Mutating a minibinder against a Bacillales DUF3237 protein

The most distinctive residue of this site was an arginine on a target strand, which the starting binder met with an aspartate, a glutamate and a valine from a single helix. The target was a DUF3237 family protein from Bacillales, and the binder was a helical minibinder of 94 residues. All structures and binding effects here were computed, and nothing was measured.

Target sequence: MPKLLYKISGRFVKIDEIGNIPGGERKNFHFMGDCEGEQLKGTLRGVDYALTKDGTVHIHIHELFTTDQGEKITIERNGHSLPSEDPDMILLEGTGRAGTGSSRLAWLNEVPIVWKAWINRKDVHFSAEVYHS

Starting binder: MEELLKALENAGEFMADILKSIFLKGDSENAKIFLEIANKMTDEQLEKFVDFAEAAYRKLKKGNLKEFEEIFEEMVEFIKEVIEEILEEEEEEQ

Co-folded model of the target and the binder:
Amino acid sequence: MPKLLYKISGRFVKIDEIGNIPGGERKNFHFMGDCEGEQLKGTLRGVDYALTKDGTVHIHIHELFTTDQGEKITIERNGHSLPSEDPDMILLEGTGRAGTGSSRLAWLNEVPIVWKAWINRKDVHFSAEVYHS
Amino acid sequence: MEELLKALENAGEFMADILKSIFLKGDSENAKIFLEIANKMTDEQLEKFVDFAEAAYRKLKKGNLKEFEEIFEEMVEFIKEVIEEILEEEEEEQ
Repeated sequence: MPKLLYKISGRFVKIDEIGNIPGGERKNFHFMGDCEGEQLKGTLRGVDYALTKDGTVHIHIHELFTTDQGEKITIERNGHSLPSEDPDMILLEGTGRAGTGSSRLAWLNEVPIVWKAWINRKDVHFSAEVYHS
Repeated sequence: MEELLKALENAGEFMADILKSIFLKGDSENAKIFLEIANKMTDEQLEKFVDFAEAAYRKLKKGNLKEFEEIFEEMVEFIKEVIEEILEEEEEEQ
């Protein structure tokens, strides 16, 4: 049963419009966010190397989570968009892995993660929830 | 495009207010305007902006308001320099 690790309140800070490449349309979404969770509180920054093909957005994220204590966690997430009844909303889900040299947080190295996110197309803010599976 | 140019022409006078509305209130309209500025940044400029923004936000989150204001003021001055470079490029291309 998935357990919530932290929530992300995020914001896009730059979008690289790469255009059509073999495999689809690429945009790189640079973002930063605030993370709130019982054991994982801090800020993050990252890039989503998104690829849109046949109406589906494929997600590949590299991010750096810095805890309030200054510990650093690298996170890699992969995912995809889901069908949405609201044309203004993009629903995302996926999996990922975290890595850290922190002894306090070393348990993160052993735990696969799953995540979901909500983005309004008309906004620059997004929300996400990250769970260990 | 003309909204971005008008916003850029006003940036020196109002940039602190624009950025504060984004940081403190989550102002989506001002964030979209700022995103247009950020899209014209070099990779080095973007990295500096994110460093400033992260540092300022961490101070704000901890309630260190004096340090937040100091970092925020440095960030605003940096963004003004970026805007001046963008405006100079636009004038040269006309």

That arginine was target Arg45, and its partners were Asp51, Glu54 and Val50 on binder helix 4. Further along the helix, Lys61 paired with target Asp34 and Asp68. On helix 3, Leu35 lay against target Val13, Lys14 and Ile15, while on helix 2, Ile22 rested on target Arg11. Each mutant was made from the best design so far, called the template, and compared with it.

The first mutant, p.Ala31Val/p.Lys32Arg, had weaker predicted binding. On helix 3, Ala31 had grazed target Val124 and Lys32 had hydrogen bonded to the backbone of target Lys122. Both replacements were bulkier and may have crowded this edge, but the mutant could not be placed reliably on the target, so the cause stayed open.

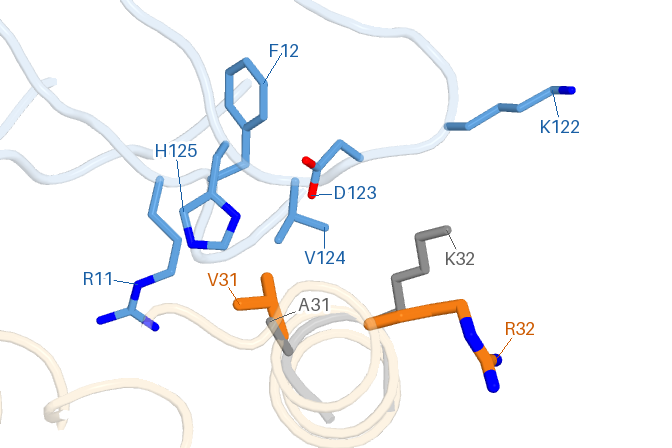
Mutations p.Ala31Val/p.Lys32Arg laid onto the earlier pose near target Lys122 and Val124, with old side chains gray, new ones orange and target residues blue. Here and below, any dashes link polar atoms that lie close in one sampled model; the discussion ignores those that don't recur across predictions.

With p.Ala31Arg/p.Glu54Lys, predicted affinity decreased. Binder Glu54 had formed a salt bridge with target Arg45 and a hydrogen bond with target Thr43. A lysine there would face a like charge, a plausible penalty, although no trustworthy pose emerged and the large arginine at position 31 could also have contributed.

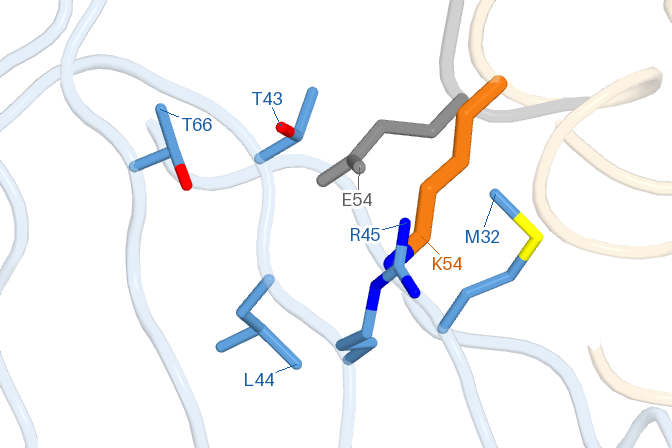
Mutation p.Glu54Lys laid onto the earlier pose beside target Thr43 and Arg45.

For p.Ala38Gly/p.Lys61Arg, predicted binding was much stronger, and this became the template. Binder Arg61 kept the salt bridges to target Asp34 and Asp68, and also lay against target Gly42 and hydrogen bonded to its backbone. Gly38 on helix 3 only brushed target Val13 and Lys14, as the alanine had. Elsewhere, binder Leu46 gained packing against target Val13, while binder Glu54 and Arg58 lost hydrogen bonds. This mutant alone could not show which mutation mattered.

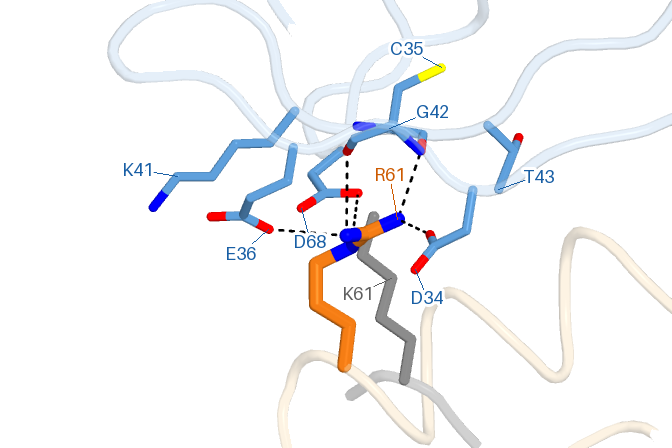
Mutation p.Lys61Arg among target Asp34, Gly42 and Asp68.

The predicted effect of p.Glu54Asn was negative. The asparagine still touched target Thr43, but it was shorter and neutral, and the salt bridge to target Arg45 disappeared. A new hydrogen bond from binder Lys62 to the backbone of target Asp68 apparently did not make up for the missing charge pair.

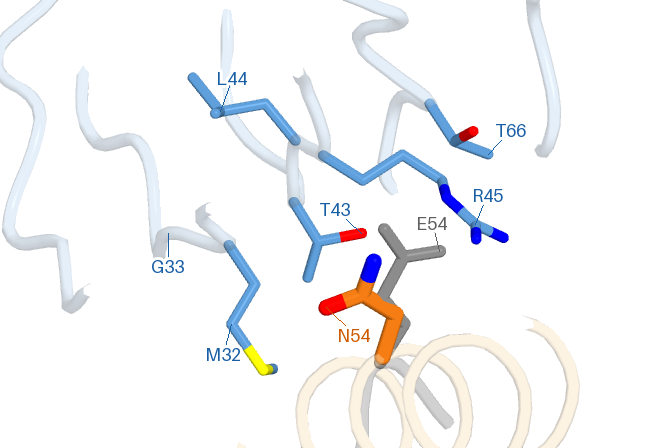
Mutation p.Glu54Asn next to target Thr43 and Arg45.

Mutant p.Phe23Ile/p.Leu35Lys was far inferior by the score and gave no dependable pose. Phe23 on helix 2 had only skimmed target Arg11, whereas Leu35 had covered target Val13, Lys14 and Ile15. Pushing a charge into that largely nonpolar contact, beside a target lysine, seemed the likelier problem, though the mutations were not tested apart.

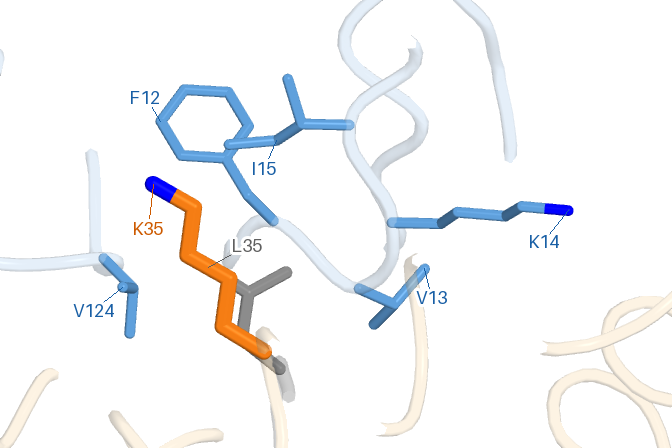
Mutation p.Leu35Lys laid onto the earlier pose against target Val13, Lys14 and Ile15.

The reversion p.Arg61Lys left predicted binding about the same, and the template kept Arg61. The lysine gave up target Gly42 but formed salt bridges with target Asp34, Glu36 and Asp68, so either positive side chain seemed to suit this acidic patch. Since this mutant differed from the start only by Gly38, it also pointed to the glycine as the main source of the earlier gain. Removing a methyl group may have let the helix settle better, but the glycine's own contacts did not explain it.

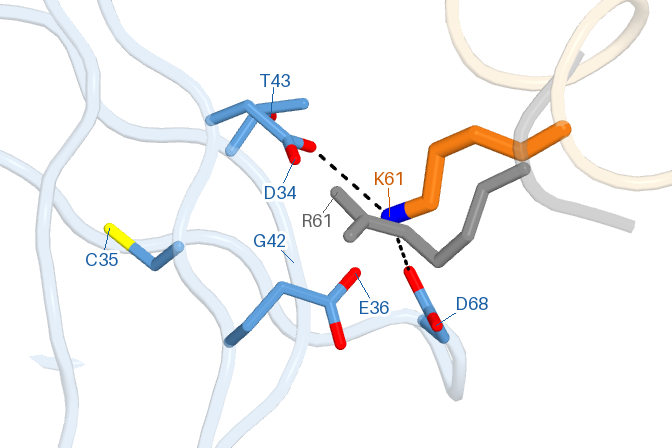
Mutation p.Arg61Lys facing target Asp34, Glu36 and Asp68.

Predicted affinity increased with p.Phe23Arg, which was carried forward. Where the phenylalanine had hardly engaged the target, the arginine lay along target Asp34 and formed salt bridges with it and Glu36. Its neighbors joined in: binder Ser21 hydrogen bonded to target Arg11, and binder Ile22 reached target Ser9 through its backbone and packed against target Met32. Binder Tyr57 lost its contacts with target Arg11 and Met32, but tying helix 2 to the acidic patch apparently outweighed that.

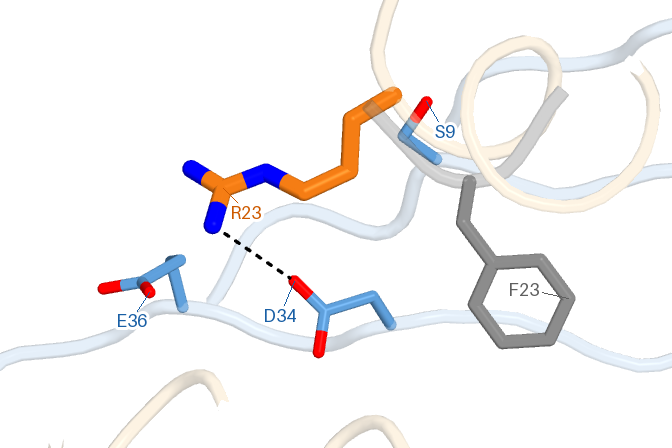
Mutation p.Phe23Arg near target Ser9, Asp34 and Glu36, with the old binder laid onto the new pose.

Next, p.Arg23Met/p.Glu54Asp weakened predicted binding. The neutral methionine found no lasting contact, and the recent gains at binder Ser21 and Ile22 vanished. Asp54 hydrogen bonded to target Thr43 but no longer paired with target Arg45, presumably because it was a methylene too short. Binder Glu47 picked up Arg45 instead. Both mutated positions had lost salt bridges, so neither could take all the blame.

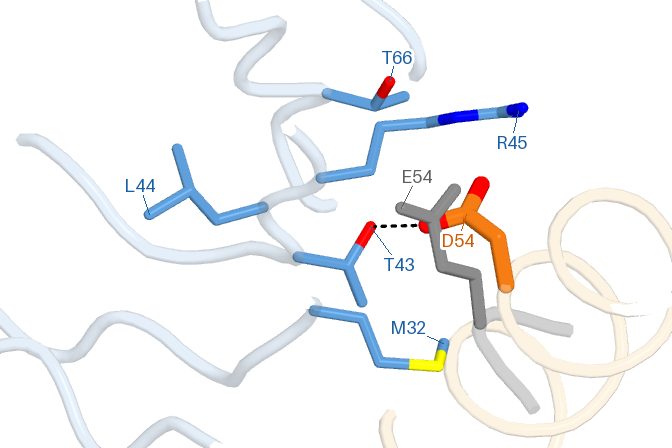
Mutation p.Glu54Asp alongside target Thr43 and Arg45.

The pair p.Ala31Gln/p.Arg58His had a negative predicted effect. Binder Ala31 had by now been hydrogen bonding to target Arg11 through its backbone and touching target Val124, and the glutamine engaged the same partners. His58 on helix 4 leaned on target Asp68, which the arginine had only grazed. The backbone of binder Met41 lost its hydrogen bond to target Lys14, but otherwise the contacts offered little explanation.

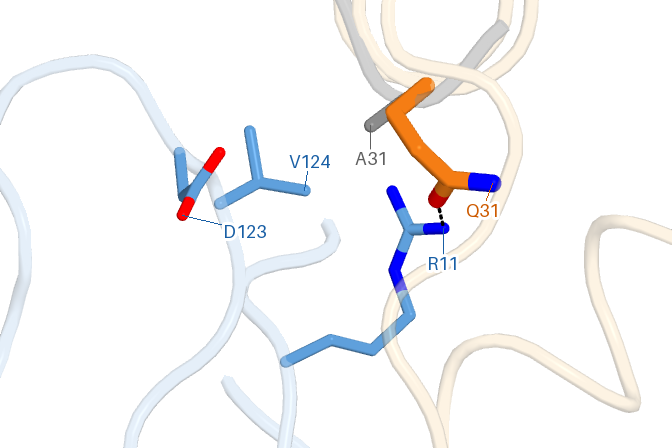
Mutation p.Ala31Gln with target Arg11, Asp123 and Val124.

On its own, p.Asp51Leu decreased predicted affinity. The aspartate had formed a salt bridge with target Arg45, while the leucine made no persistent contact. Together with the asparagine at position 54, this suggested that Arg45 was best served by keeping both binder carboxylates, a helical turn apart.

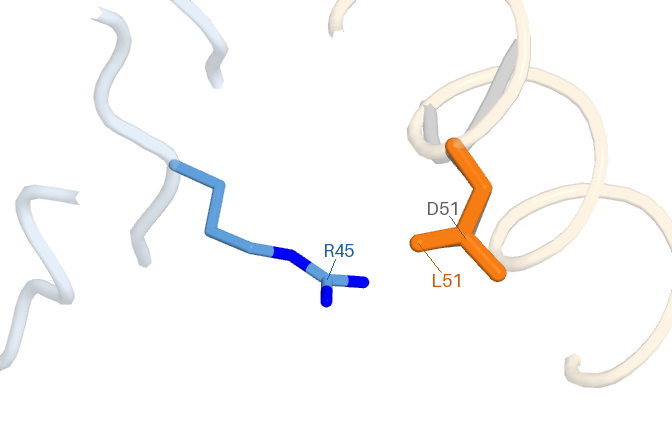
Mutation p.Asp51Leu opposite target Arg45.

Predicted binding was much weaker for p.Glu47Lys/p.Glu54Gln, and its placement on the target was uncertain. Binder Glu47 had sat at the fringe of target Arg45, and Glu54 had paired with it directly. Reversing one charge and neutralizing the other probably made this face of helix 4 a poor match for the arginine.

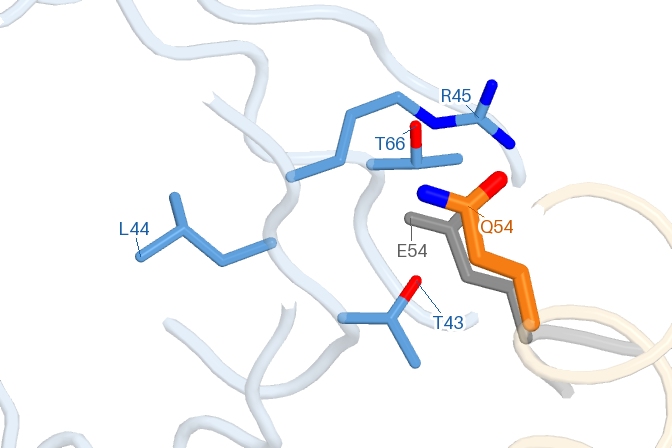
Mutation p.Glu54Gln laid onto the earlier pose by target Thr43, Arg45 and Thr66.

With p.Asn39Gln, predicted affinity decreased sharply. Asn39 on helix 3 had hydrogen bonded to the backbone of target Ile15. Glutamine offered the same amide on a longer arm yet held no stable contact, and binder Ile22 also lost its bond to target Ser9. A backbone partner has little freedom to move, which may explain why the extra methylene cost so much.

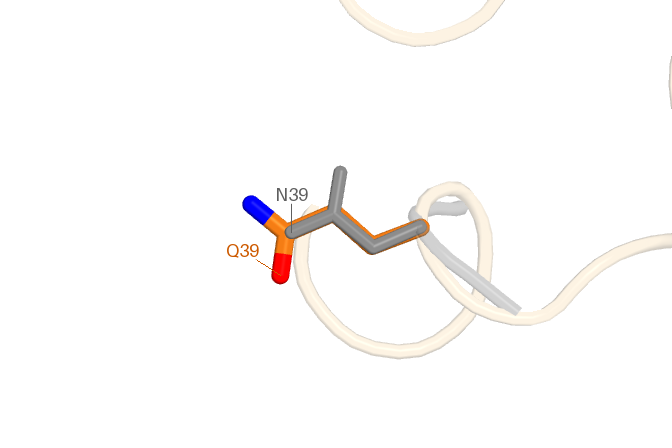
Mutation p.Asn39Gln, with the old binder laid onto the new pose and no target residue close enough to draw.

Mutant p.Leu24Gly/p.Arg58Gln was superior by the score and became the template. Leu24, in the loop after helix 2, had made no lasting contact, whereas the glycine backbone hydrogen bonded to target His125. Gln58 replaced the arginine's glancing contacts with packing and a hydrogen bond at target Thr43. Binder Ile22 also gained a backbone-to-backbone bond with target Gly10, and binder Ile18 and Leu35 reached target Arg11 and Phe12, respectively, though some packing was lost elsewhere. A more pliable loop, a better-fitting polar side chain or both could have been responsible.

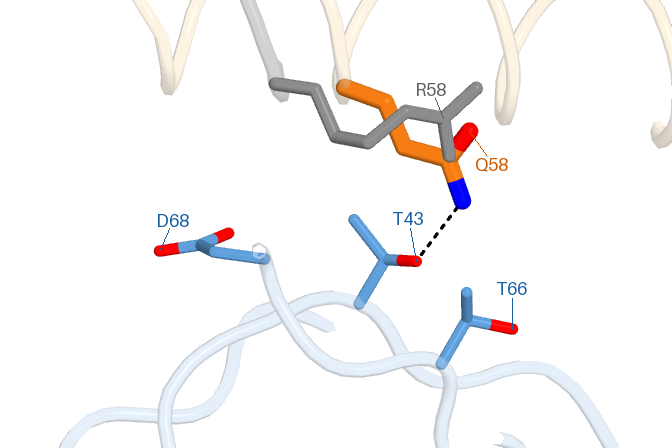
Mutation p.Arg58Gln near target Thr43, Thr66 and Asp68.

The predicted effect of p.Gly38Glu was strongly negative. Unlike the glycine, the glutamate packed against target Val13 and formed a salt bridge with target Arg11. However, binder Ile18 lost target Arg11, binder Arg23 lost target Glu36, and binder Gly24 lost target His125. Making room for the side chain seemed to have disturbed helix 2 and its loop, at a cost greater than the local gain.

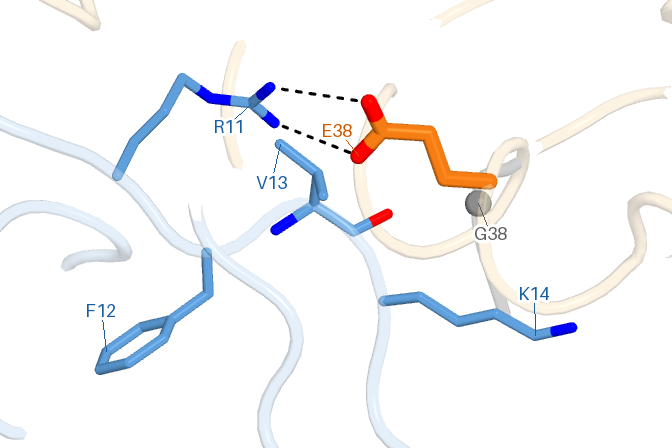
Mutation p.Gly38Glu beside target Arg11 and Val13.

For p.Leu35Phe, predicted binding was weaker. The ring touched the same target residues as the leucine: Phe12, Val13, Lys14, Ile15 and Val124. Binder Leu46 and Phe49 gained packing against target Val13, but binder Ile18 and Gln58 lost packing, and Arg23 lost its salt bridge to target Glu36. The larger, more rigid side chain may have shifted how the whole binder sat.

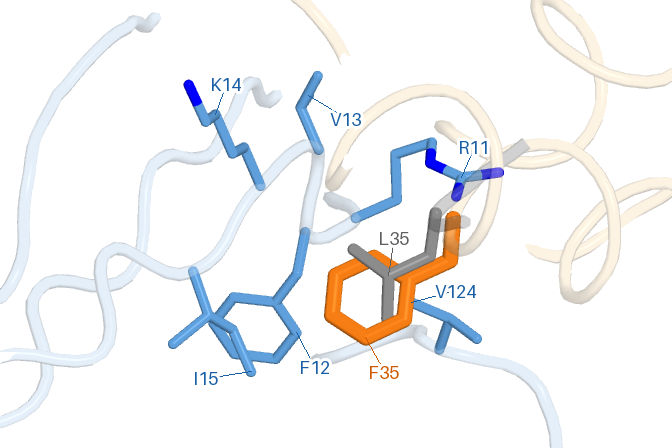
Mutation p.Leu35Phe against target Phe12, Val13, Ile15 and Val124.

Mutant p.Ala31Leu/p.Leu46Asn was far inferior by the score. Leu31 touched target Val124 but lacked the alanine's backbone hydrogen bond to target Arg11. On helix 4, Leu46 had spanned target Lys14 and His30, while the polar asparagine kept only Lys14. Binder Asp43 also ended up near the like charge of target Asp16, and binder Val50 came off target Met32. Either mutation could have caused these shifts.

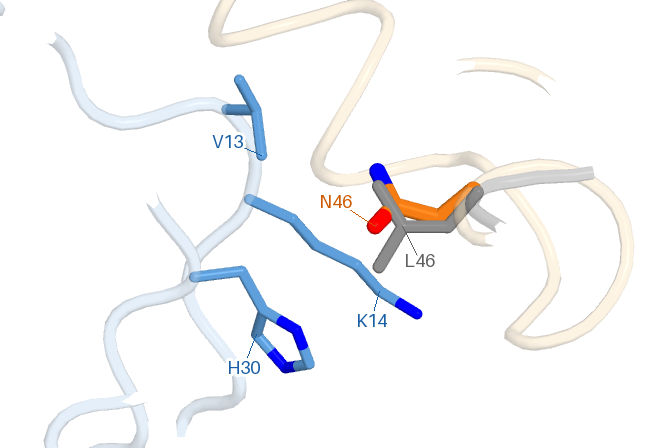
Mutation p.Leu46Asn with target Val13, Lys14 and His30.

The best design overall was therefore p.Phe23Arg/p.Leu24Gly/p.Ala38Gly/p.Arg58Gln/p.Lys61Arg. Its predicted binding was much stronger than that of the starting binder, and its interface was modelled with confidence.

Final binder: MEELLKALENAGEFMADILKSIRGKGDSENAKIFLEIGNKMTDEQLEKFVDFAEAAYQKLRKGNLKEFEEIFEEMVEFIKEVIEEILEEEEEEQ

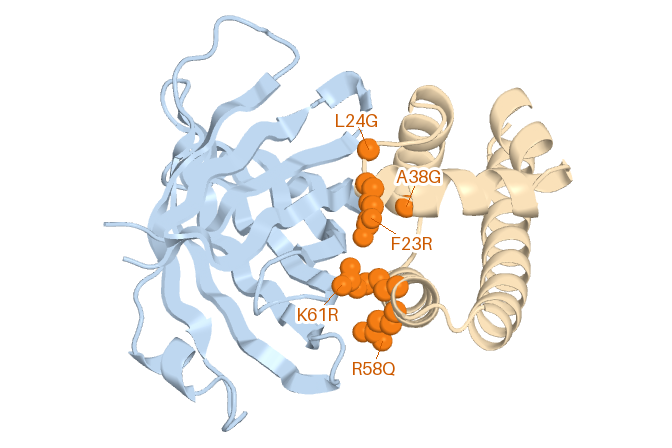
The whole final complex, with the target pale blue, the binder pale orange and the side chains that differ from the start as orange spheres.

Taken together, the predictions favored a binder that matched the target's charges patch by patch. Target Arg45 was best met by binder Asp51 and Glu54, with both charge and reach appearing to matter at 54, and target Lys14 was paired with binder Asp43. The acidic patch of target Asp34, Glu36 and Asp68 favored arginine at binder position 23 and either arginine or lysine at 61. Glycine at 24 and glutamine at 58 were favored as a pair, supplying hydrogen bonds to target His125 and Thr43.

Along the target strand from Arg11 to Ile15, the predictions favored a close fit from the binder: leucine at 35, glycine at 38 and asparagine at 39. Alanine at 31 and leucine at 46 also looked worth keeping, although they were only ever changed alongside other positions. The changes to avoid were removing or reversing the negative charges facing target Arg45, adding bulk to the contact face of helix 3, and gaining a local contact at the expense of those made by helix 2.